# Side-chain changes in a minibinder against a MafI family immunity protein

The target was a MafI family immunity protein from Conchiformibius steedae, possibly a single domain of it, with this sequence: MELANIKELIKIGMHYLDNLFKSNPDMLDIEYQIDEFNHDWEIAYHIVSVYSIKPVFILTDLLNKDDETIAEYRLILDQNKNFLDEFFIAYN

The starting design was a helical minibinder of 85 residues: RHVNLGFALARLGRRISRLIRALEEAGLTEEAEELREIVEEAEDFGELAEDAMEFLDELLKDHPEFDEYAVVIQFGLEAIAEALQ

A model of the two together, with the target as the first chain:
């Protein structure tokens, strides 16, 4: 995975997460704004099936405050970095 | 410990429904009915996740064209299962 792609993927991840905070604040059930968190992103390149060579990017963000994980965001992108889906889980 | 799964469960449900419809449109009615039954008969999330993951693994052996439908469900199941442990 190219290093420039890692920075681009994190930027894409933050873009979708920001949109989620703006569009669905009540569903997220958290009391903080997006920029109050420490964002700990992980990126994986995953092959969906041994019978298919079509990979996806799995981007996971841990939204941390004071060394406590407050929420987790997971974003799935296709190999061309197009949105496939997202999941958000709040820990309160 | 307090976990809010509302967003994740709603997304997962819509993606499972989308796969069921895609299977029916492809003529894979037995597979569609099997997935519908897994969702309807599961007694808790653990049972749903175990049965759905097994179904998806078997589906992709013969029908890898459903890989993008399956992957979002697999990672949604995984995310929710991790949150519940």
């Amino acid at each position: 995975m190219e290093l420039a792609n890692i920075k681009e993927l994190i930027k894409i991840g933050m873009h979708y997460l920001d949109n989620l905070f703006k569009s669905n604040p009540d569903m997220l059930d958290i009391e903080y704004q997006i920029d109050e968190f420490n964002h700990d992103w992980e990126i994986a390149y995953h092959i969906v099936s041994v019978y298919s060579i079509k990979p996806v990017f799995i981007l996971t963000d841990l939204l941390n405050k004071d060394d406590e994980t407050i929420a987790e965001y997971r974003l799935i992108l296709d190999q061309n970095k197009n949105f496939l889906d997202e999941f958000f889980i709040a820990y309160n | 410990r307090h976990v809010n799964l509302g967003f994740a469960l709603a997304r997962l449900g819509r993606r499972i429904s989308r796969l069921i419809r895609a299977l029916e449109e492809a003529g894979l009615t037995e597979e569609a009915e099997e997935l519908r039954e897994i969702v309807e008969e599961a007694e808790d999330f653990g049972e749903l996740a175990e049965d759905a993951m097994e179904f998806l693994d078997e589906l992709l052996k013969d029908h890898p064209e459903f890989d993008e439908y399956a992957v979002v469900i697999q990672f949604g199941l995984e995310a929710i299962a991790e949150a519940l442990q």

All structures were computer models, and every effect on binding was predicted from them rather than measured.

The site consisted mainly of target strands, where hydrophobic residues such as V56, I58, I76, F87 and I89 lay near the charged E72, R74, D85 and E86. The binder laid helix 4 across these strands, while helix 1 met the target's stretch from D85 to I89 and reached its helical residues L20 and M27. The binder's N-terminal loop made backbone hydrogen bonds with target A90 and N92. Each design was built from the running best, initially the starting design, and compared with it.

Design 1. L5E put an acid at the start of helix 1, where leucine had rested against target I89. The predicted effect was neutral, and the change was not kept. The glutamate found no stable partner, and binder R11 lost its salt bridge to target E86, but new contacts appeared along the helix, including binder A8 against target F87. The leucine's contribution was probably small or easily offset.

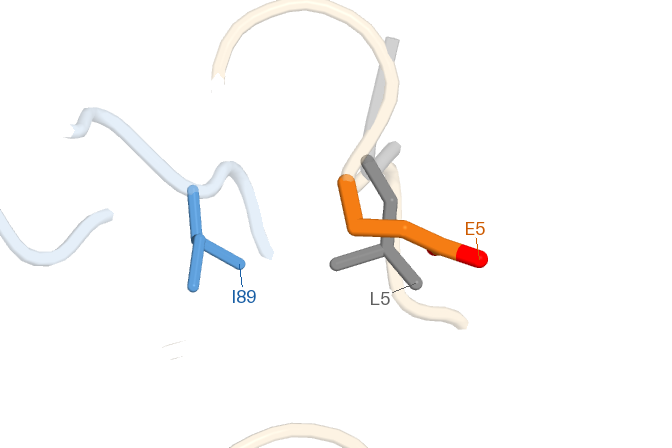
L5E is shown beside target I89, with the old side chain in gray, the new one in orange and the target's residues in blue. Here and below, any dashes link polar atoms that lie close in one sampled model; some don't hold up in repeat predictions, and the text doesn't count them.

Design 2. H2K altered a residue of the N-terminal loop that lay against target N92 and shared a backbone hydrogen bond with it. Predicted affinity held about steady, so histidine stayed. Lysine reproduced both interactions. A hydrogen bond between backbones needs no particular side chain, which likely explains the tolerance.

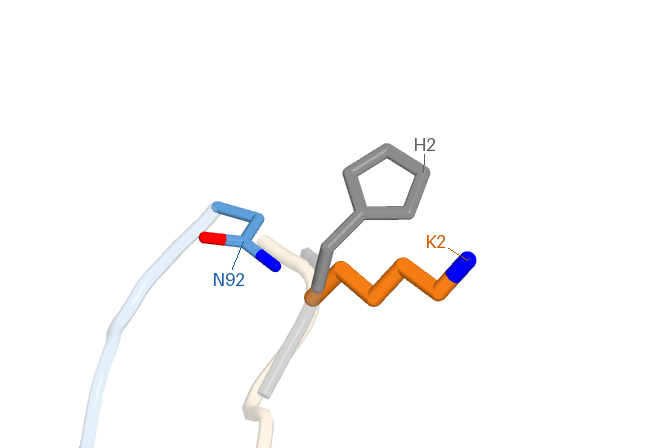
H2K is shown next to target N92.

Design 3. R11K exchanged one basic residue for another in helix 1. The arginine had formed salt bridges with target D85 and E86 and leaned on target F87. The change was predicted to be neutral and was set aside. Lysine still paired with target D85 and touched F87, but it no longer engaged E86, suggesting that this last pairing added little.

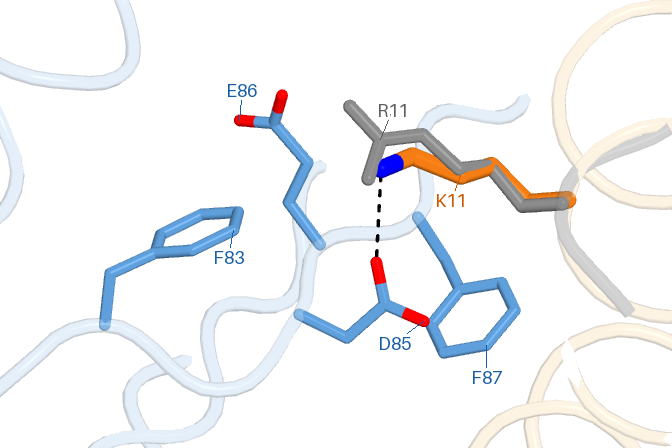
R11K is shown with target F83, D85, E86 and F87.

Design 4. L12F+F75Y enlarged a helix 1 leucine that had only grazed target F87 and added a hydroxyl to a helix 4 ring seated against target H46, I58 and I76. Predicted affinity fell sharply, and both changes were dropped. Binder F12 remained marginal to the interface, while Y75 kept the old ring's neighbours and formed a hydrogen bond to target H46. These contacts do not explain the loss. The hydroxyl may have been costly to bury, or the larger residue at position 12 may have disturbed the binder's own packing.

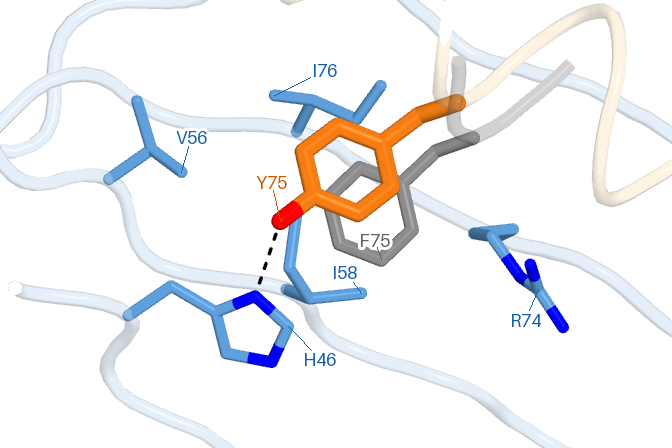
F75Y is shown among target H46, V56, I58, R74 and I76.

Design 5. D67E lengthened a helix 4 acid that had touched target V48 and S52, hydrogen bonded to S52 and formed a salt bridge with target K54. The result was a poorer predicted binder, so aspartate was retained. Glutamate preserved the hydrogen bond and lay against target K54, but the salt bridge and the contact with target V48 were gone. With the charge unchanged, the likely cause was reach: an extra methylene can carry a carboxylate past its partner.

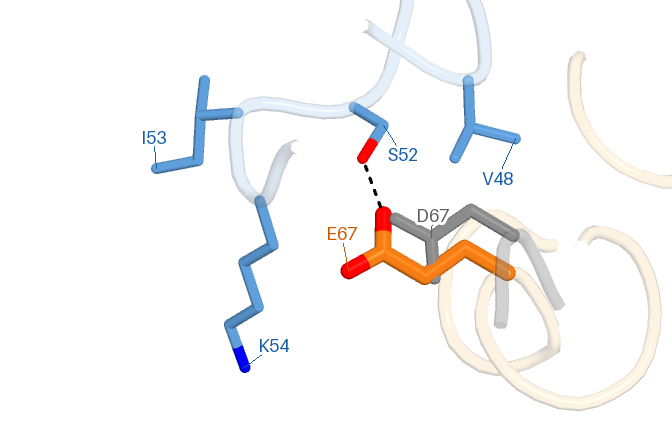
D67E is shown with target V48, S52, I53 and K54.

Design 6. N4Y+A8V changed a loop asparagine that had hydrogen bonded to target D29 and, through its backbone, to target A90, along with a helix 1 alanine lying just within reach of target F87, F88 and I89. The pair was predicted to be strongly deleterious and was discarded. The binder could not be placed reliably on the target, so no new contacts could be read. Loss of the asparagine's side-chain hydrogen bond and crowding by the branched valine were both plausible causes.

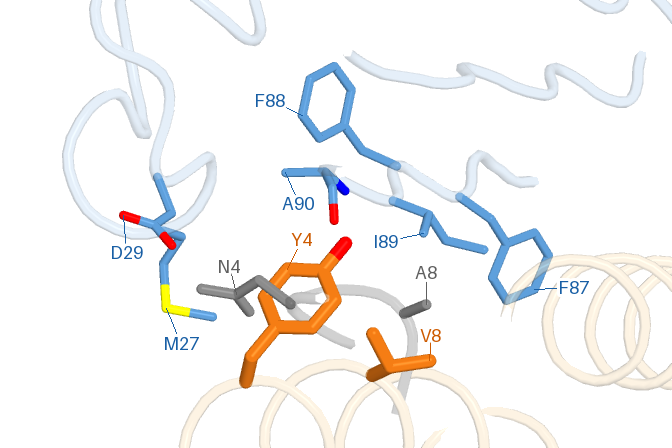
N4Y+A8V is shown laid onto the earlier design's pose, near target M27, D29, F87, F88, I89 and A90.

Design 7. E82Q removed a charge from helix 4, where glutamate had paired with target R74 while sitting close to the like-charged target E72. By the score, the design was level with the running best, which stayed in place. Glutamine only brushed target R74. Giving up an attraction and relieving a repulsion may have roughly cancelled.

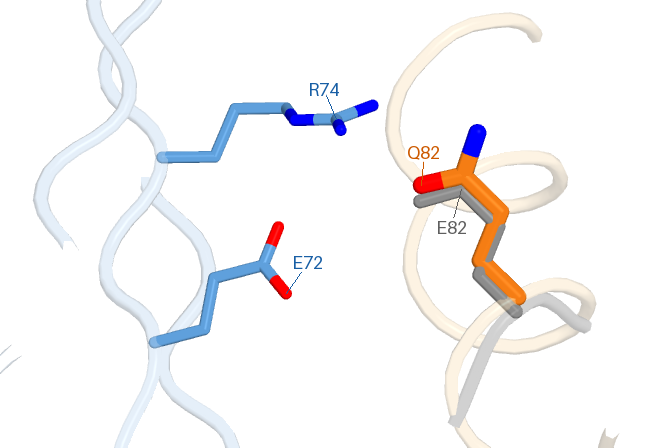
E82Q is shown with target E72 and R74.

Design 8. F7L+I80M replaced a helix 1 ring nestled among target L20, M27, E86, F87 and F88, together with a helix 4 isoleucine in faint contact with target I89. The predicted effect was strongly negative, and neither change was kept. Modelling gave no trustworthy arrangement of the complex. Leucine may have been too small for the broad patch the ring had covered, although the methionine could also have contributed.

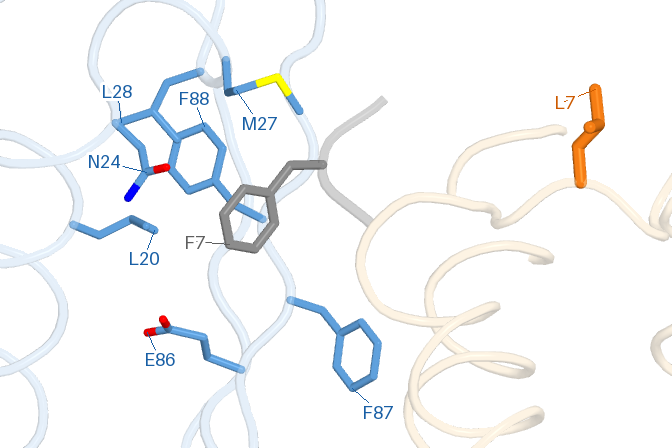
F7L is shown laid onto the earlier design's pose, among target L20, N24, M27, L28, E86, F87 and F88.

Design 9. A8M+F75Y placed a long side chain where alanine had skimmed target F87, F88 and I89, and a tyrosine where phenylalanine had met target H46, I58 and I76. This design was far inferior by the score and was abandoned. Its position on the target was too uncertain to interpret. Tyrosine at binder position 75 had now appeared in two large losses, which cast suspicion on it, but it was never tested alone.

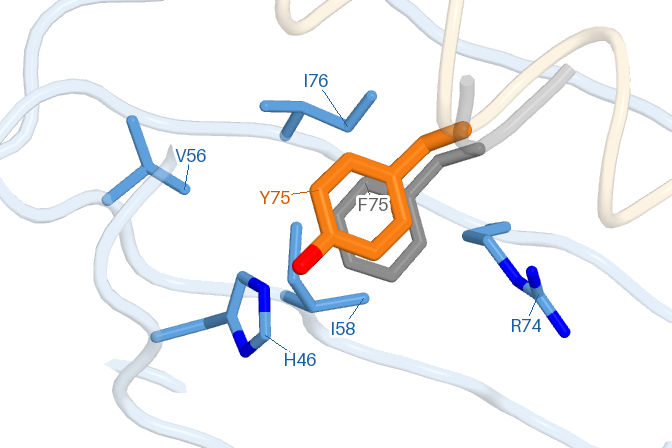
F75Y is shown with target H46, V56, I58, R74 and I76.

Design 10. F7L+R15K changed two helix 1 residues: the ring that had contacted target L20, M27 and E86 through F88, and an arginine paired with target D85. Predicted affinity fell steeply, leaving the running best as it was. Lysine kept the salt bridge, but leucine reached only target L20 and M27. The binder shifted, its R11 let go of target D85 and F87, and its M53 and L56 replaced K61 against target Y51. Together with design 8, this suggested that an aromatic ring at position 7 helped to seat helix 1, though neither design isolated F7L.

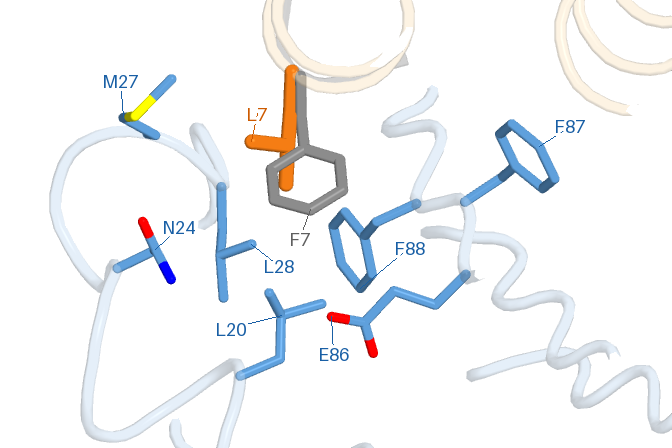
F7L is shown with target L20, N24, M27, L28, E86, F87 and F88.

Design 11. A79F introduced a large ring into helix 4, where alanine had touched only target R74. Predicted affinity rose, and this design became the running best. The phenylalanine spread over target E72, Y73 and R74 on one strand and F87, F88 and I89 on another. Binder A8 and V72 also gained contact with target F87, while a few interactions lapsed, including the hydrogen bond from binder D67 to target S52. The ring probably filled space that alanine had left empty, covering hydrophobic surface and the nonpolar stems of charged side chains.

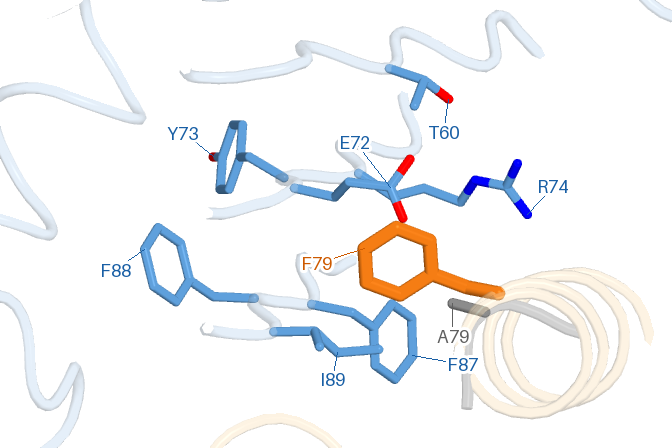
A79F is shown among target T60, E72, Y73, R74, F87, F88 and I89.

Design 12. V3P+F75V was made with A79F in place. The loop valine had rested on target Y91, and binder F75 had contacted target H46 and I58, with a hydrogen bond from its backbone to target R74. The design was a better predicted binder, and both changes were carried forward. Proline stayed against target Y91, while the new valine fitted against target I58, R74, I76 and F87. Binder R11 regained its salt bridge to target E86, and binder F7 drew away from target E86 and F87. Proline may have stiffened the loop, or a compact residue may have suited the space one turn from binder F79; the credit could not be divided.

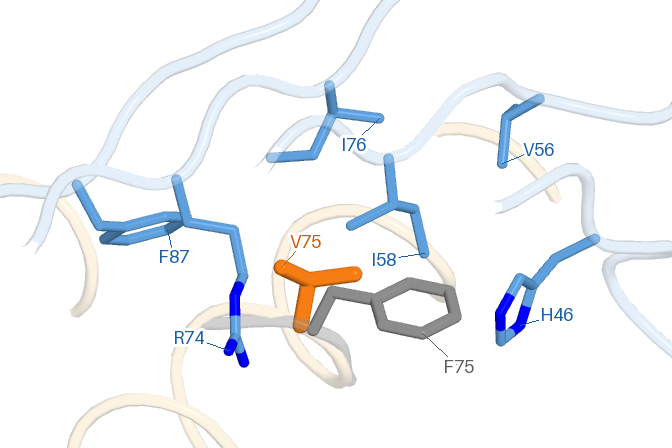
F75V is shown with target H46, V56, I58, R74, I76 and F87.

Design 13. L5P+F7Y altered the leucine beside target I89 and the ring that now sat among target L20, N24, M27, L28 and F88. Predicted affinity scarcely moved, and the pair was not adopted. Tyrosine kept all of those neighbours, whereas proline made only glancing contact with target I89. Proline is often tolerated in the first turn of a helix, and the result agreed with design 1 that the leucine was probably dispensable.

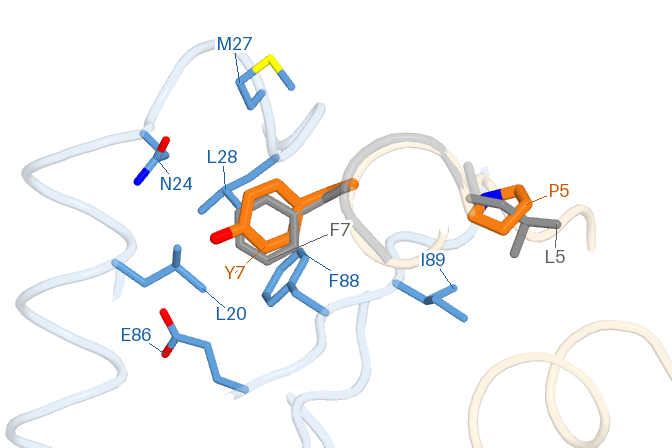
L5P+F7Y is shown with target L20, N24, M27, L28, E86, F88 and I89.

Design 14. I80Q made a helix 4 residue polar at a position where isoleucine had only slight contact with target I89. The predicted effect was negative, so isoleucine stayed. Glutamine lay at the fringe of target F87 and I89. Binder A8 lost target I89, binder V75 traded target F87 for V48, and binder D57 picked up target S49 and Y51. Such scattered adjustments suggested that the isoleucine acted indirectly, perhaps by supporting the packing of the binder's helices.

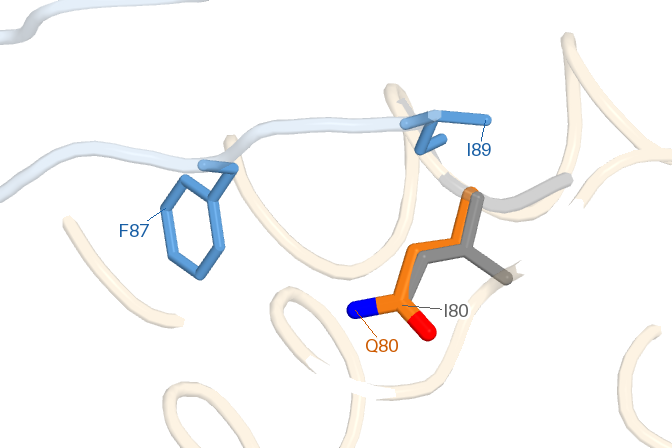
I80Q is shown near target F87 and I89.

Design 15. R15V+E82A removed two charged side chains. The arginine had paired with target D85 and hydrogen bonded to the backbone of target L84, and the glutamate had paired with target R74 near target E72. The combination was predicted to be neutral and was not retained. Valine hardly reached target D85 and alanine had no lasting partner, while binder F7 and R11 settled against target E86. The lost salt bridges seemed to offer little net benefit, as is common where water competes for charged groups.

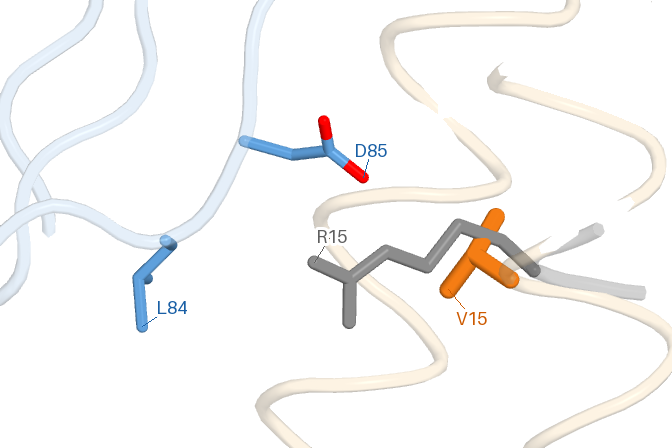
R15V is shown beside target L84 and D85.

Design 16. A8P+K61L changed the helix 1 alanine, by now in contact with target I89, and a helix 3 lysine lying against target Y51. The design was neither superior nor inferior by the score, and the running best stood. Proline touched target F87 and I89, and leucine maintained the contact with target Y51. A compact proline apparently fitted at position 8, although any gain in packing may have been offset by strain in the helix.

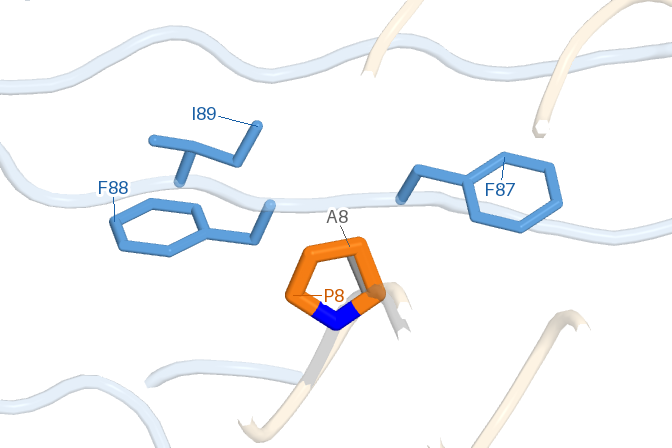
A8P is shown with target F87, F88 and I89.

Design 17. M53F put a ring on helix 3, where methionine had made no consistent contact with the target. Predicted affinity was essentially unchanged, and methionine remained. The phenylalanine just reached target V48, and binder V75 lost contact with target F87. This position was probably too far from the surface for added bulk to bury much of it.

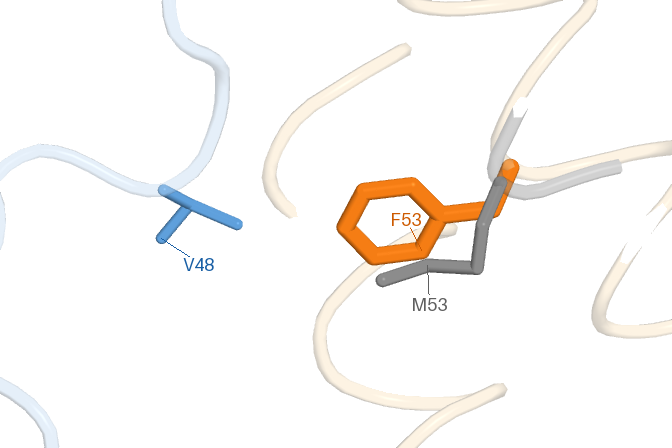
M53F is shown near target V48.

Design 18. P3Y+F79H replaced the proline against target Y91 and the ring spanning target E72 through R74 and F87 through I89. The pair was predicted to be deleterious and was rejected. Tyrosine still lay on target Y91, and histidine kept the old ring's partners except target Y73. Binder V72 also moved from target F87 to L84. The smaller, more polar histidine may have covered the strands less well, or the loop may have lost rigidity with its proline.

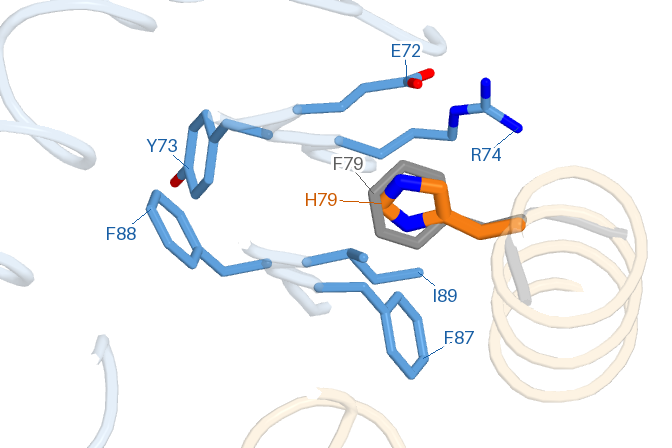
F79H is shown among target E72, Y73, R74, F87, F88 and I89.

Design 19. F7Y, this time alone, added a hydroxyl to the ring surrounded by target L20, N24, M27, L28 and F88. The predicted effect was neutral, so phenylalanine was kept. Tyrosine held the hydrophobic partners but not target N24, and binder R11 gained a hydrogen bond to the backbone of target E86 as binder R15 lost its bond to target L84. As in design 13, this patch appeared to accept either aromatic ring.

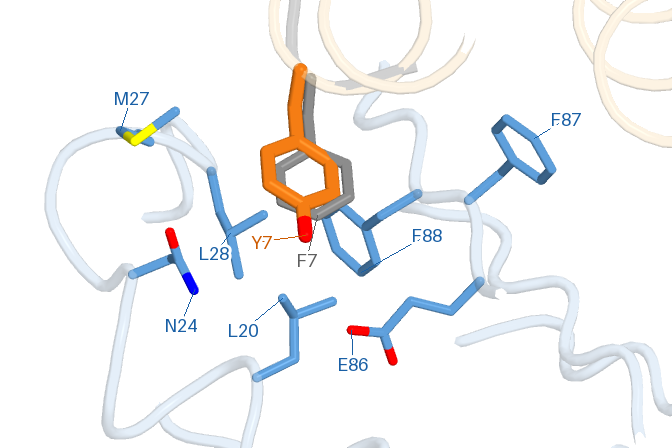
F7Y is shown with target L20, N24, M27, L28, E86, F87 and F88.

The overall best was design 12, which carried V3P+F75V+A79F relative to the start. It was a far better predicted binder than the starting design, and its interface was modelled with confidence.

Its sequence was: RHPNLGFALARLGRRISRLIRALEEAGLTEEAEELREIVEEAEDFGELAEDAMEFLDELLKDHPEFDEYAVVIQVGLEFIAEALQ

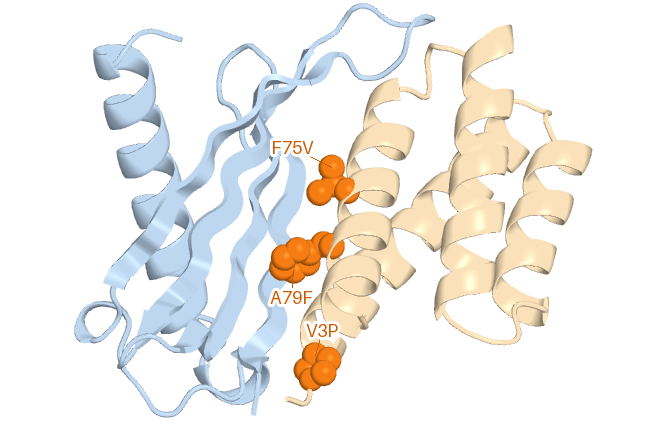
The whole final complex is shown with the target in pale blue, the binder in pale orange and the side chains that differ from the start as orange spheres.

Against this target, the predictions favored a well-fitted hydrophobic face on helix 4. The clearest gain came from phenylalanine at binder position 79, bridging the target strands that carry R74 and F87. Valines at binder positions 71, 72 and 75 continued that face, although the benefit of V75 was seen only together with proline at position 3, against target Y91. On helix 1, the predictions favored phenylalanine or tyrosine at position 7, covering target L20, M27, L28 and F88. They also preferred aspartate to glutamate at binder position 67, beside target S52 and K54, and isoleucine to glutamine at position 80.

The predictions were largely indifferent to the changes tried at binder positions 2, 5, 11, 53, 61 and 82, and they tolerated losing the salt bridge at position 15, so neither charge pairs nor bulk were valuable everywhere. They argued directly against D67E and I80Q. They also disfavored designs with leucine at position 7, tyrosine at 75, valine or methionine at 8, tyrosine at 4 or histidine at 79, though each of those was seen only alongside a second change.